# Shaping a Minibinder for TsaE

The starting design is a 67-residue minibinder that lays its first β-strand alongside a strand of its target, the tRNA threonylcarbamoyladenosine biosynthesis protein TsaE from Bacteroidota. All structures and outcomes described here are computational predictions, untested by experiment.

Target sequence: MPNTIVYSLEEVEEIAKRLLKAAAPEQSIWTFTGEIGAGKTTLIKAICRTLGSEETISSPTFSLVNEYEDQMGETFYHMDLYRLNDVEEALDIGIEEYLDSGRRCLIEWPGLIEHLLPEDTFRIKLEIGSDSSRKIIFL

Starting binder sequence: PPRRRYRQRFVVLVRNAASLAAALAAVAPLVEDATGRRIRLVRIRRGRRGNYYFTFESLRARRRRRR

Here is the predicted structure of the unmutated complex.
């Protein structure tokens, strides 16, 4: 059964904590789908902060892969595949190495690599609600 | 305790570059400007169709020169 949560932007930190509790420990690969402006990156930044990346994310908005450390010193990744044209470009950056690393991967715009994703991928869909509200759906 | 992040790696794509040197010259100032930090190039991967993938490492912030 899917879970559905409606939230406002001021609640995003609490939503991040709920998602981290909801995922099984072995579900290291997370995908975020939804239209532009649905709040995927805002939610991912909240997840990064909850994991222990204290400071504002300083990477350029146009970066493909960002590398962070959690509270335990373990590397995790944020990937934004929006700018990629095809799966070959994902392969060129070594996407398979990231997916096989055992590290947490938070992936925006995963469509190009859907066939590479593990069956147990933690899939999060965001929809725009009223002005400041968002709706997330996850299994 | 684990070290706090003052360094961060990230990957940037440059498309249809005339050469590696041209790609780097175009992208490095943009990345430095966008991060507000000194950057160091740590990896280059050449992709298909003239694409270049640069891995930069963001270093501790420096005071930026004014123009």

Binder residues R9 and V11 pair through backbone hydrogen bonds with target L64, V65 and E67. On one side, binder F10, V12 and the first helix surround the target loop containing P60 and F62. On the other, binder R15, R45, R48 and R49 meet an acidic patch formed by target D86, E88, E89, D92 and E97. Each mutant is made from, and compared with, the best design so far, called the incumbent.

## The paired strand and its flanks

The first mutant is R5L+Q8H+A28L. Binder R5 grazes target E67, Y68 and E69, binder Q8 rests on and hydrogen-bonds to target Y68, and binder A28 has no steady partner. With these substitutions, the complex is predicted to form about as readily, so the incumbent stays. The histidine keeps the packing but loses the hydrogen bond, and neither leucine engages the target.

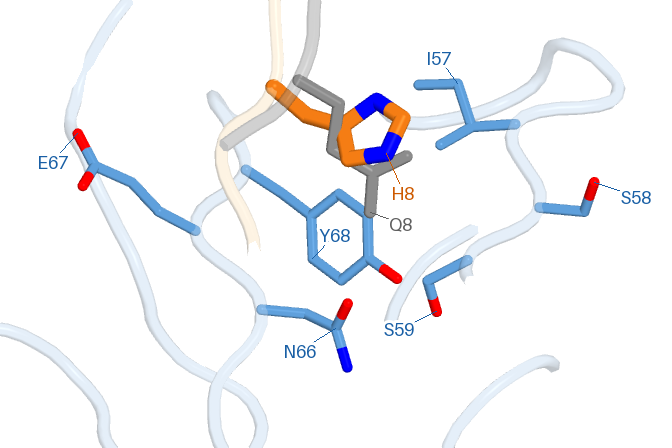
Binder Q8H near target I57, S58, S59, N66, E67 and Y68, with the old side chain gray, the new one orange and target residues blue. Here and below, any dashes link polar atoms that lie close in one sampled model; the text follows the consensus of the predictions, so the two can differ.

V11F enlarges a valine that pairs with target L64 and V65 and lies against the latter. All told, this mutant is predicted to bind far more weakly, and it is dropped. No reliable binding arrangement emerges. Valine's compact, β-branched side chain favors strands, and an aromatic ring may be harder to accommodate here.

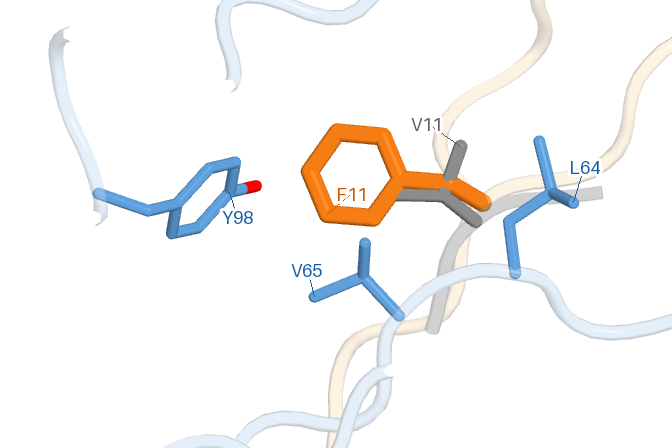
Binder V11F near target L64, V65 and Y98.

F10W+V11N changes the same valine and its neighbor, which nestles against target S59, P60, S63 and N66. The mutant is modelled as a far worse binder than the incumbent. Backbone pairing survives, but the tryptophan trades target S59 and P60 for target S58. Either the shifted ring or asparagine's polarity and poor strand preference could be responsible.

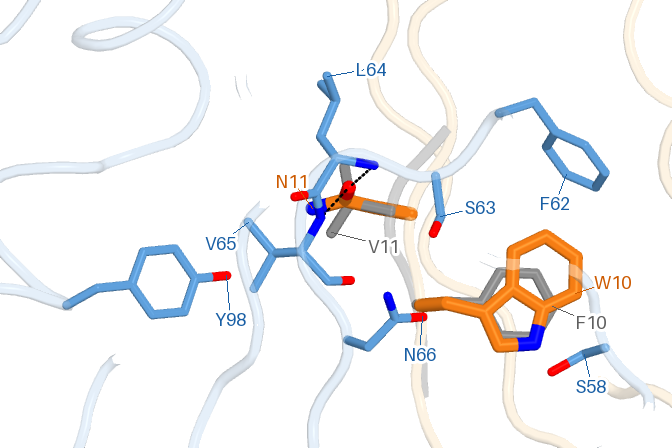
Binder F10W+V11N near target S58, F62, S63, L64, V65, N66 and Y98.

R15Y+R48K+R49N replaces arginines that form salt bridges with target E89, E88 and D86, respectively. The first two also hydrogen-bond to target R83 and D92. The predicted effect on binding is severely detrimental, and the starting design stands. The mutant cannot be placed with confidence, plausibly because it offers less positive charge to the acidic patch, though no single substitution can be blamed.

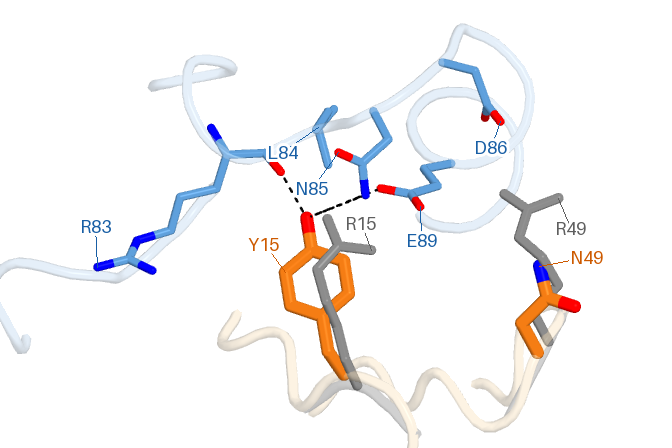
Binder R15Y+R49N near target R83, L84, N85, D86 and E89.

## The N-terminal loop and the entry to the strand

R5Y+R37S alters two loop arginines, the first brushing target E67 through E69 and the second target S58. If these substitutions go ahead, the incumbent is expected to be roughly matched, so it remains. Neither new residue holds a contact, which suggests that the original glancing ones contribute little.

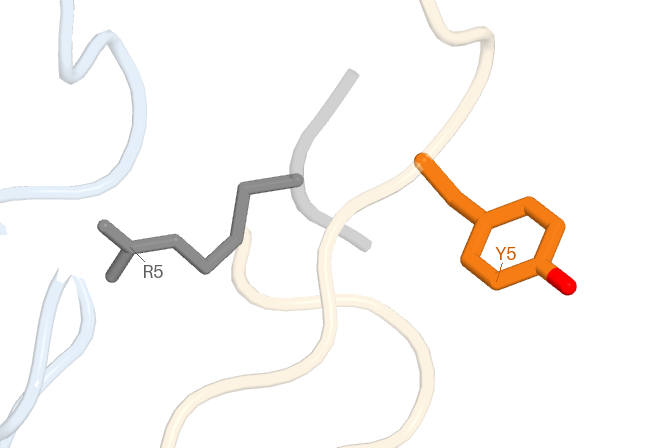
Binder R5Y, with the old binder overlaid on the new pose and no target residue close enough to draw.

In Y6Q+L13Q+F56W, only the leucine starts with a steady partner, target L64. With these changes, the complex is predicted to form more readily, and the mutant becomes the incumbent. Binder Q6 hydrogen-bonds to the backbone of target G52 and E69. Binder Q13 still leans on target L64 while adding a hydrogen bond to target E89, and binder W56 makes no lasting contact. The two amides probably help by finding polar partners, although their contributions are not separated.

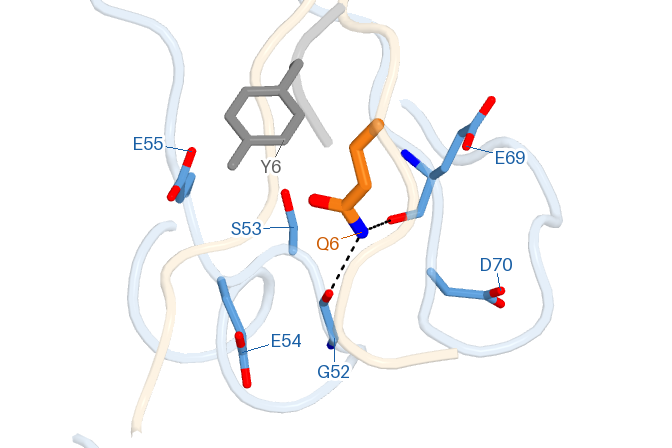
Binder Y6Q near target G52, S53, E54, E55, E69 and D70, with the old binder overlaid on the new pose.

Q8H now comes alone. In this incumbent, the glutamine touches target Y68 and hydrogen-bonds to target S53 and the E55 backbone. Overall, the mutant is predicted to bind more strongly, and it is carried forward. The histidine lies against target E55, S59 and Y68 and hydrogen-bonds to target N66, while binder A34 gains contact with target F62. A ring that both packs and hydrogen-bonds seems to suit this site. The first mutant also contains Q8H without benefit, so its value apparently depends on the accompanying residues.

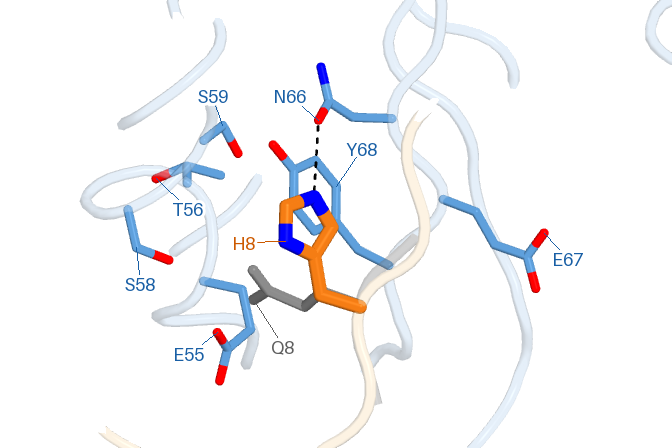
Binder Q8H near target E55, T56, S58, S59, N66, E67 and Y68.

S58I+R60T changes residues in the binder's third strand and the following loop, neither in steady contact with TsaE. The mutant is computed to be a better binder than the incumbent and replaces it. The new residues also stay off the target, yet binder R7 gains a salt bridge to target E67, plus packing and a backbone hydrogen bond with target E69. The effect is presumably indirect, as the contacts do not show how it arises.

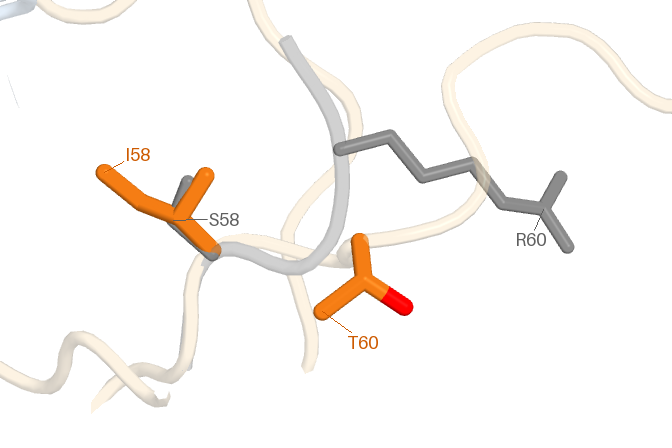
Binder S58I+R60T, with no target residue close enough to draw.

R7F+L30F replaces that arginine and a helix leucine that skims target F62. The predicted effect on binding is detrimental, and the pair is discarded. Binder F7 lies against target E67 and E69 without the salt bridge or hydrogen bond, and binder F30 still only skims its partner. Elsewhere, binder R43 gains a salt bridge to target E67, but binder R4 and H8 lose polar links to target E69 and S59. A positive charge likely suits these glutamates better than a nonpolar ring.

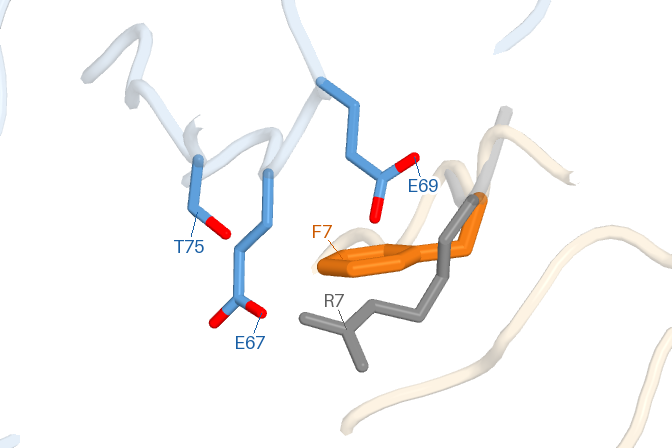
Binder R7F near target E67, E69 and T75.

## The helix and the charged rim

L30M changes only the leucine at the edge of target F62. If it goes ahead, the incumbent is expected to be about equalled, and so it is kept. The flexible methionine settles against the target's ring, but this closer contact brings no evident advantage.

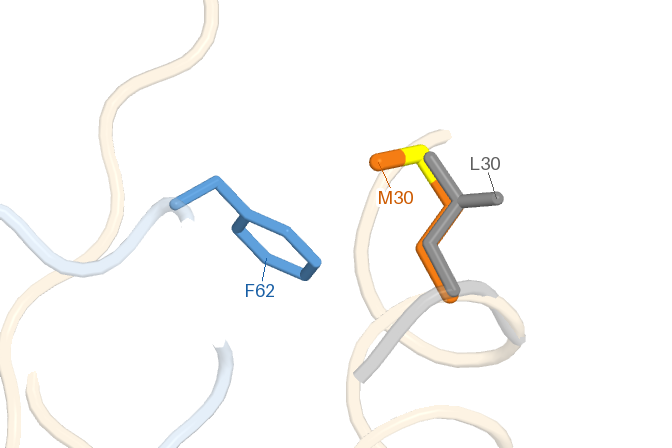
Binder L30M near target F62.

L30V+R45K varies the same leucine along with an arginine that salt-bridges target E97, touches target I93 and hydrogen-bonds to the target D92 backbone. With both changes, the complex is predicted to form about as readily, and neither is adopted. The valine meets target F62, while the lysine engages only target D92. The lost salt bridge may be dispensable, or offset by the new packing.

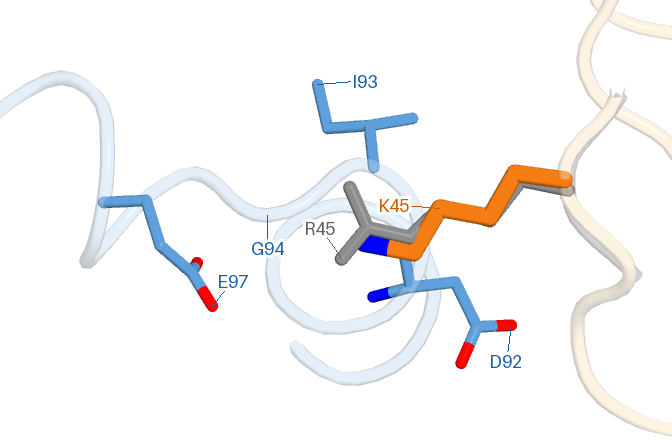
Binder R45K near target D92, I93, G94 and E97.

R4Y replaces a loop arginine that now forms a salt bridge with target E69. All told, the mutant is predicted to bind much as before, leaving the incumbent in place. The tyrosine finds no steady partner, so this peripheral bridge probably adds little.

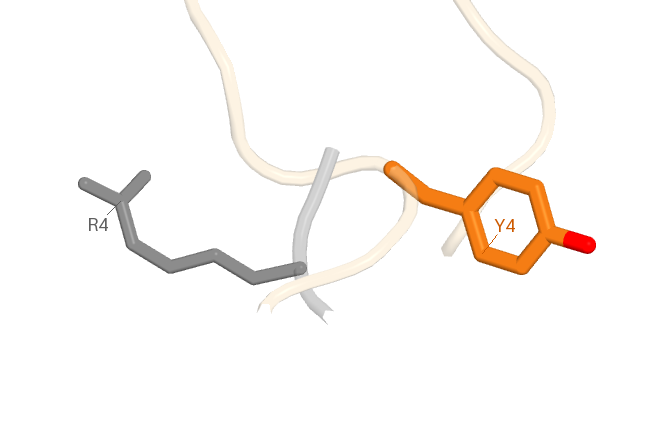
Binder R4Y, with the old binder overlaid on the new pose and no target residue close enough to draw.

Q13M+R37K+R48L changes the glutamine spanning target L64 and E89, an unengaged loop arginine, and the arginine holding target E88 and D92. The mutant is modelled as about as good a binder as the incumbent, which stays. The methionine shifts to target L84, the lysine reaches target S58, and the leucine merely grazes target D92, to which binder Y53 gains a hydrogen bond. These gains may balance the lost polar contacts.

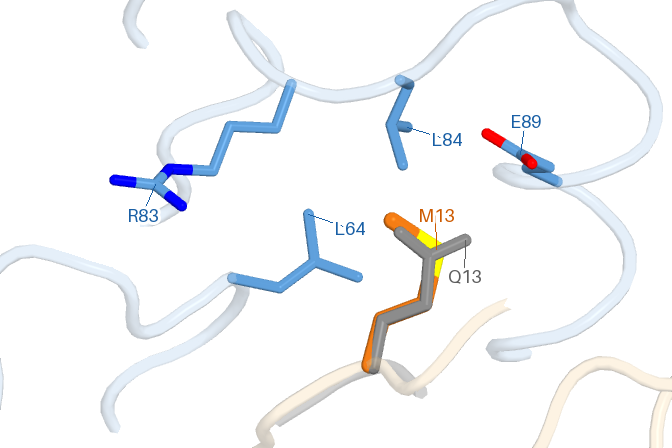
Binder Q13M near target L64, R83, L84 and E89.

## Side chains along the paired strand

R5N+V11F combines a change at an arginine brushing target E69 with the earlier substitution opposite target L64 and V65. The computed effect on binding is detrimental, and the incumbent holds. Here the phenylalanine keeps the backbone pairing and reaches target I93, but binder F10 loses target N66 and binder R4 loses its salt bridge. Given the result for V11F alone, the bulky ring is the likelier cause.

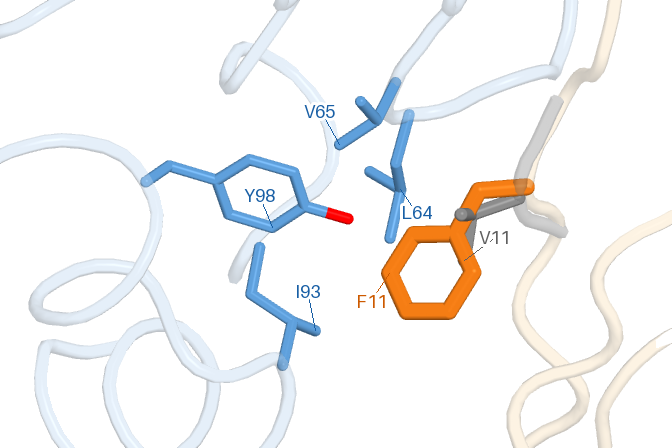
Binder V11F near target L64, V65, I93 and Y98.

F10I+R45H replaces the ring against target S59, P60, S63 and N66 and the arginine against target D92, I93 and E97. If both go ahead, the incumbent is expected to be roughly matched, so it is retained. The isoleucine keeps all those partners except target S59, and the histidine keeps only the bond to the target D92 backbone. Binder position 10 apparently need not be aromatic, and the bridge to target E97 again looks optional.

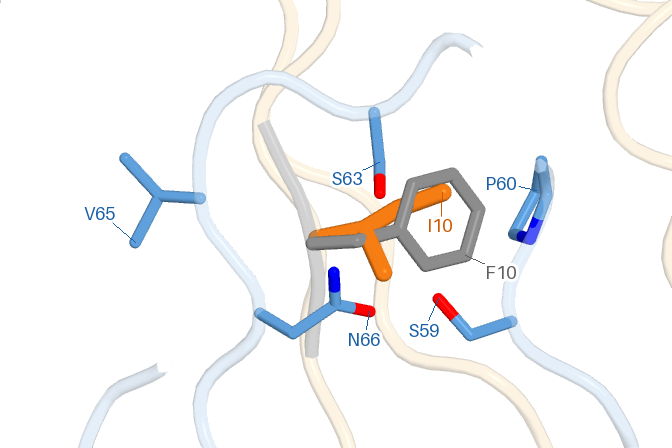
Binder F10I near target S59, P60, S63, V65 and N66.

Q6M+H8T+V12D alters a glutamine bonded to the backbone of target G52, E54, E69 and D70, a histidine contacting target E55, S59 and Y68, and a valine resting on target F62 and S63. With these substitutions, the complex is predicted to form far less readily, and they are rejected. The methionine makes only glancing contacts, the threonine moves to target E67 and E69, and binder R7 loses its polar links to both. The aspartate hydrogen-bonds to target S63 but leaves target F62. Lost loop bonds and a charge in place of nonpolar packing may both contribute.

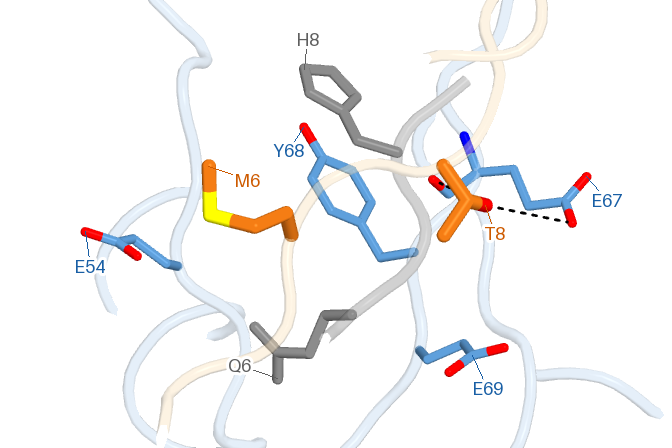
Binder Q6M+H8T near target E54, E67, Y68 and E69, with the old binder overlaid on the new pose.

## The whole interface

The best design carries Y6Q+Q8H+L13Q+F56W+S58I+R60T. It is predicted to bind far better than the starting design, with a confidently modelled interface.

Final binder sequence: PPRRRQRHRFVVQVRNAASLAAALAAVAPLVEDATGRRIRLVRIRRGRRGNYYFTWEILTARRRRRR

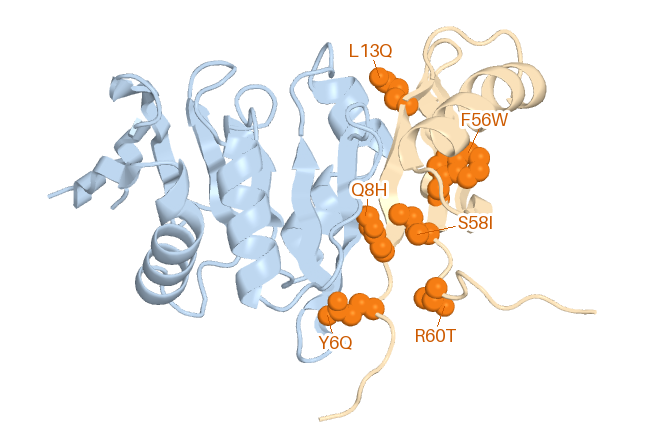
The final complex, with the target pale blue, the binder pale orange and side chains that differ from the start as orange spheres.

The predictions favor a binder strand paired with target L64 through E67, carrying phenylalanine or isoleucine at position 10 and compact valines at 11 and 12. Around this core, they favor hydrogen-bonding side chains at binder Q6, H8 and Q13, although position 13 also accepts methionine in one combination. Binder W56, I58 and T60 accompany predicted gains without steadily touching the target.

Positive charge appears most useful at binder R7, facing target E67, and collectively at the acidic patch, where binder R15 meets target E89. Binder positions 4, 5, 30, 37, 45 and 48 tolerate at least some substitutions. The predictions argue against a bulky ring at binder position 11 and, on the evidence of combined changes, against tryptophan at 10 with asparagine at 11, aspartate at 12, nonpolar replacements at 6 and 7, and removing several arginines from the face that meets the acidic patch.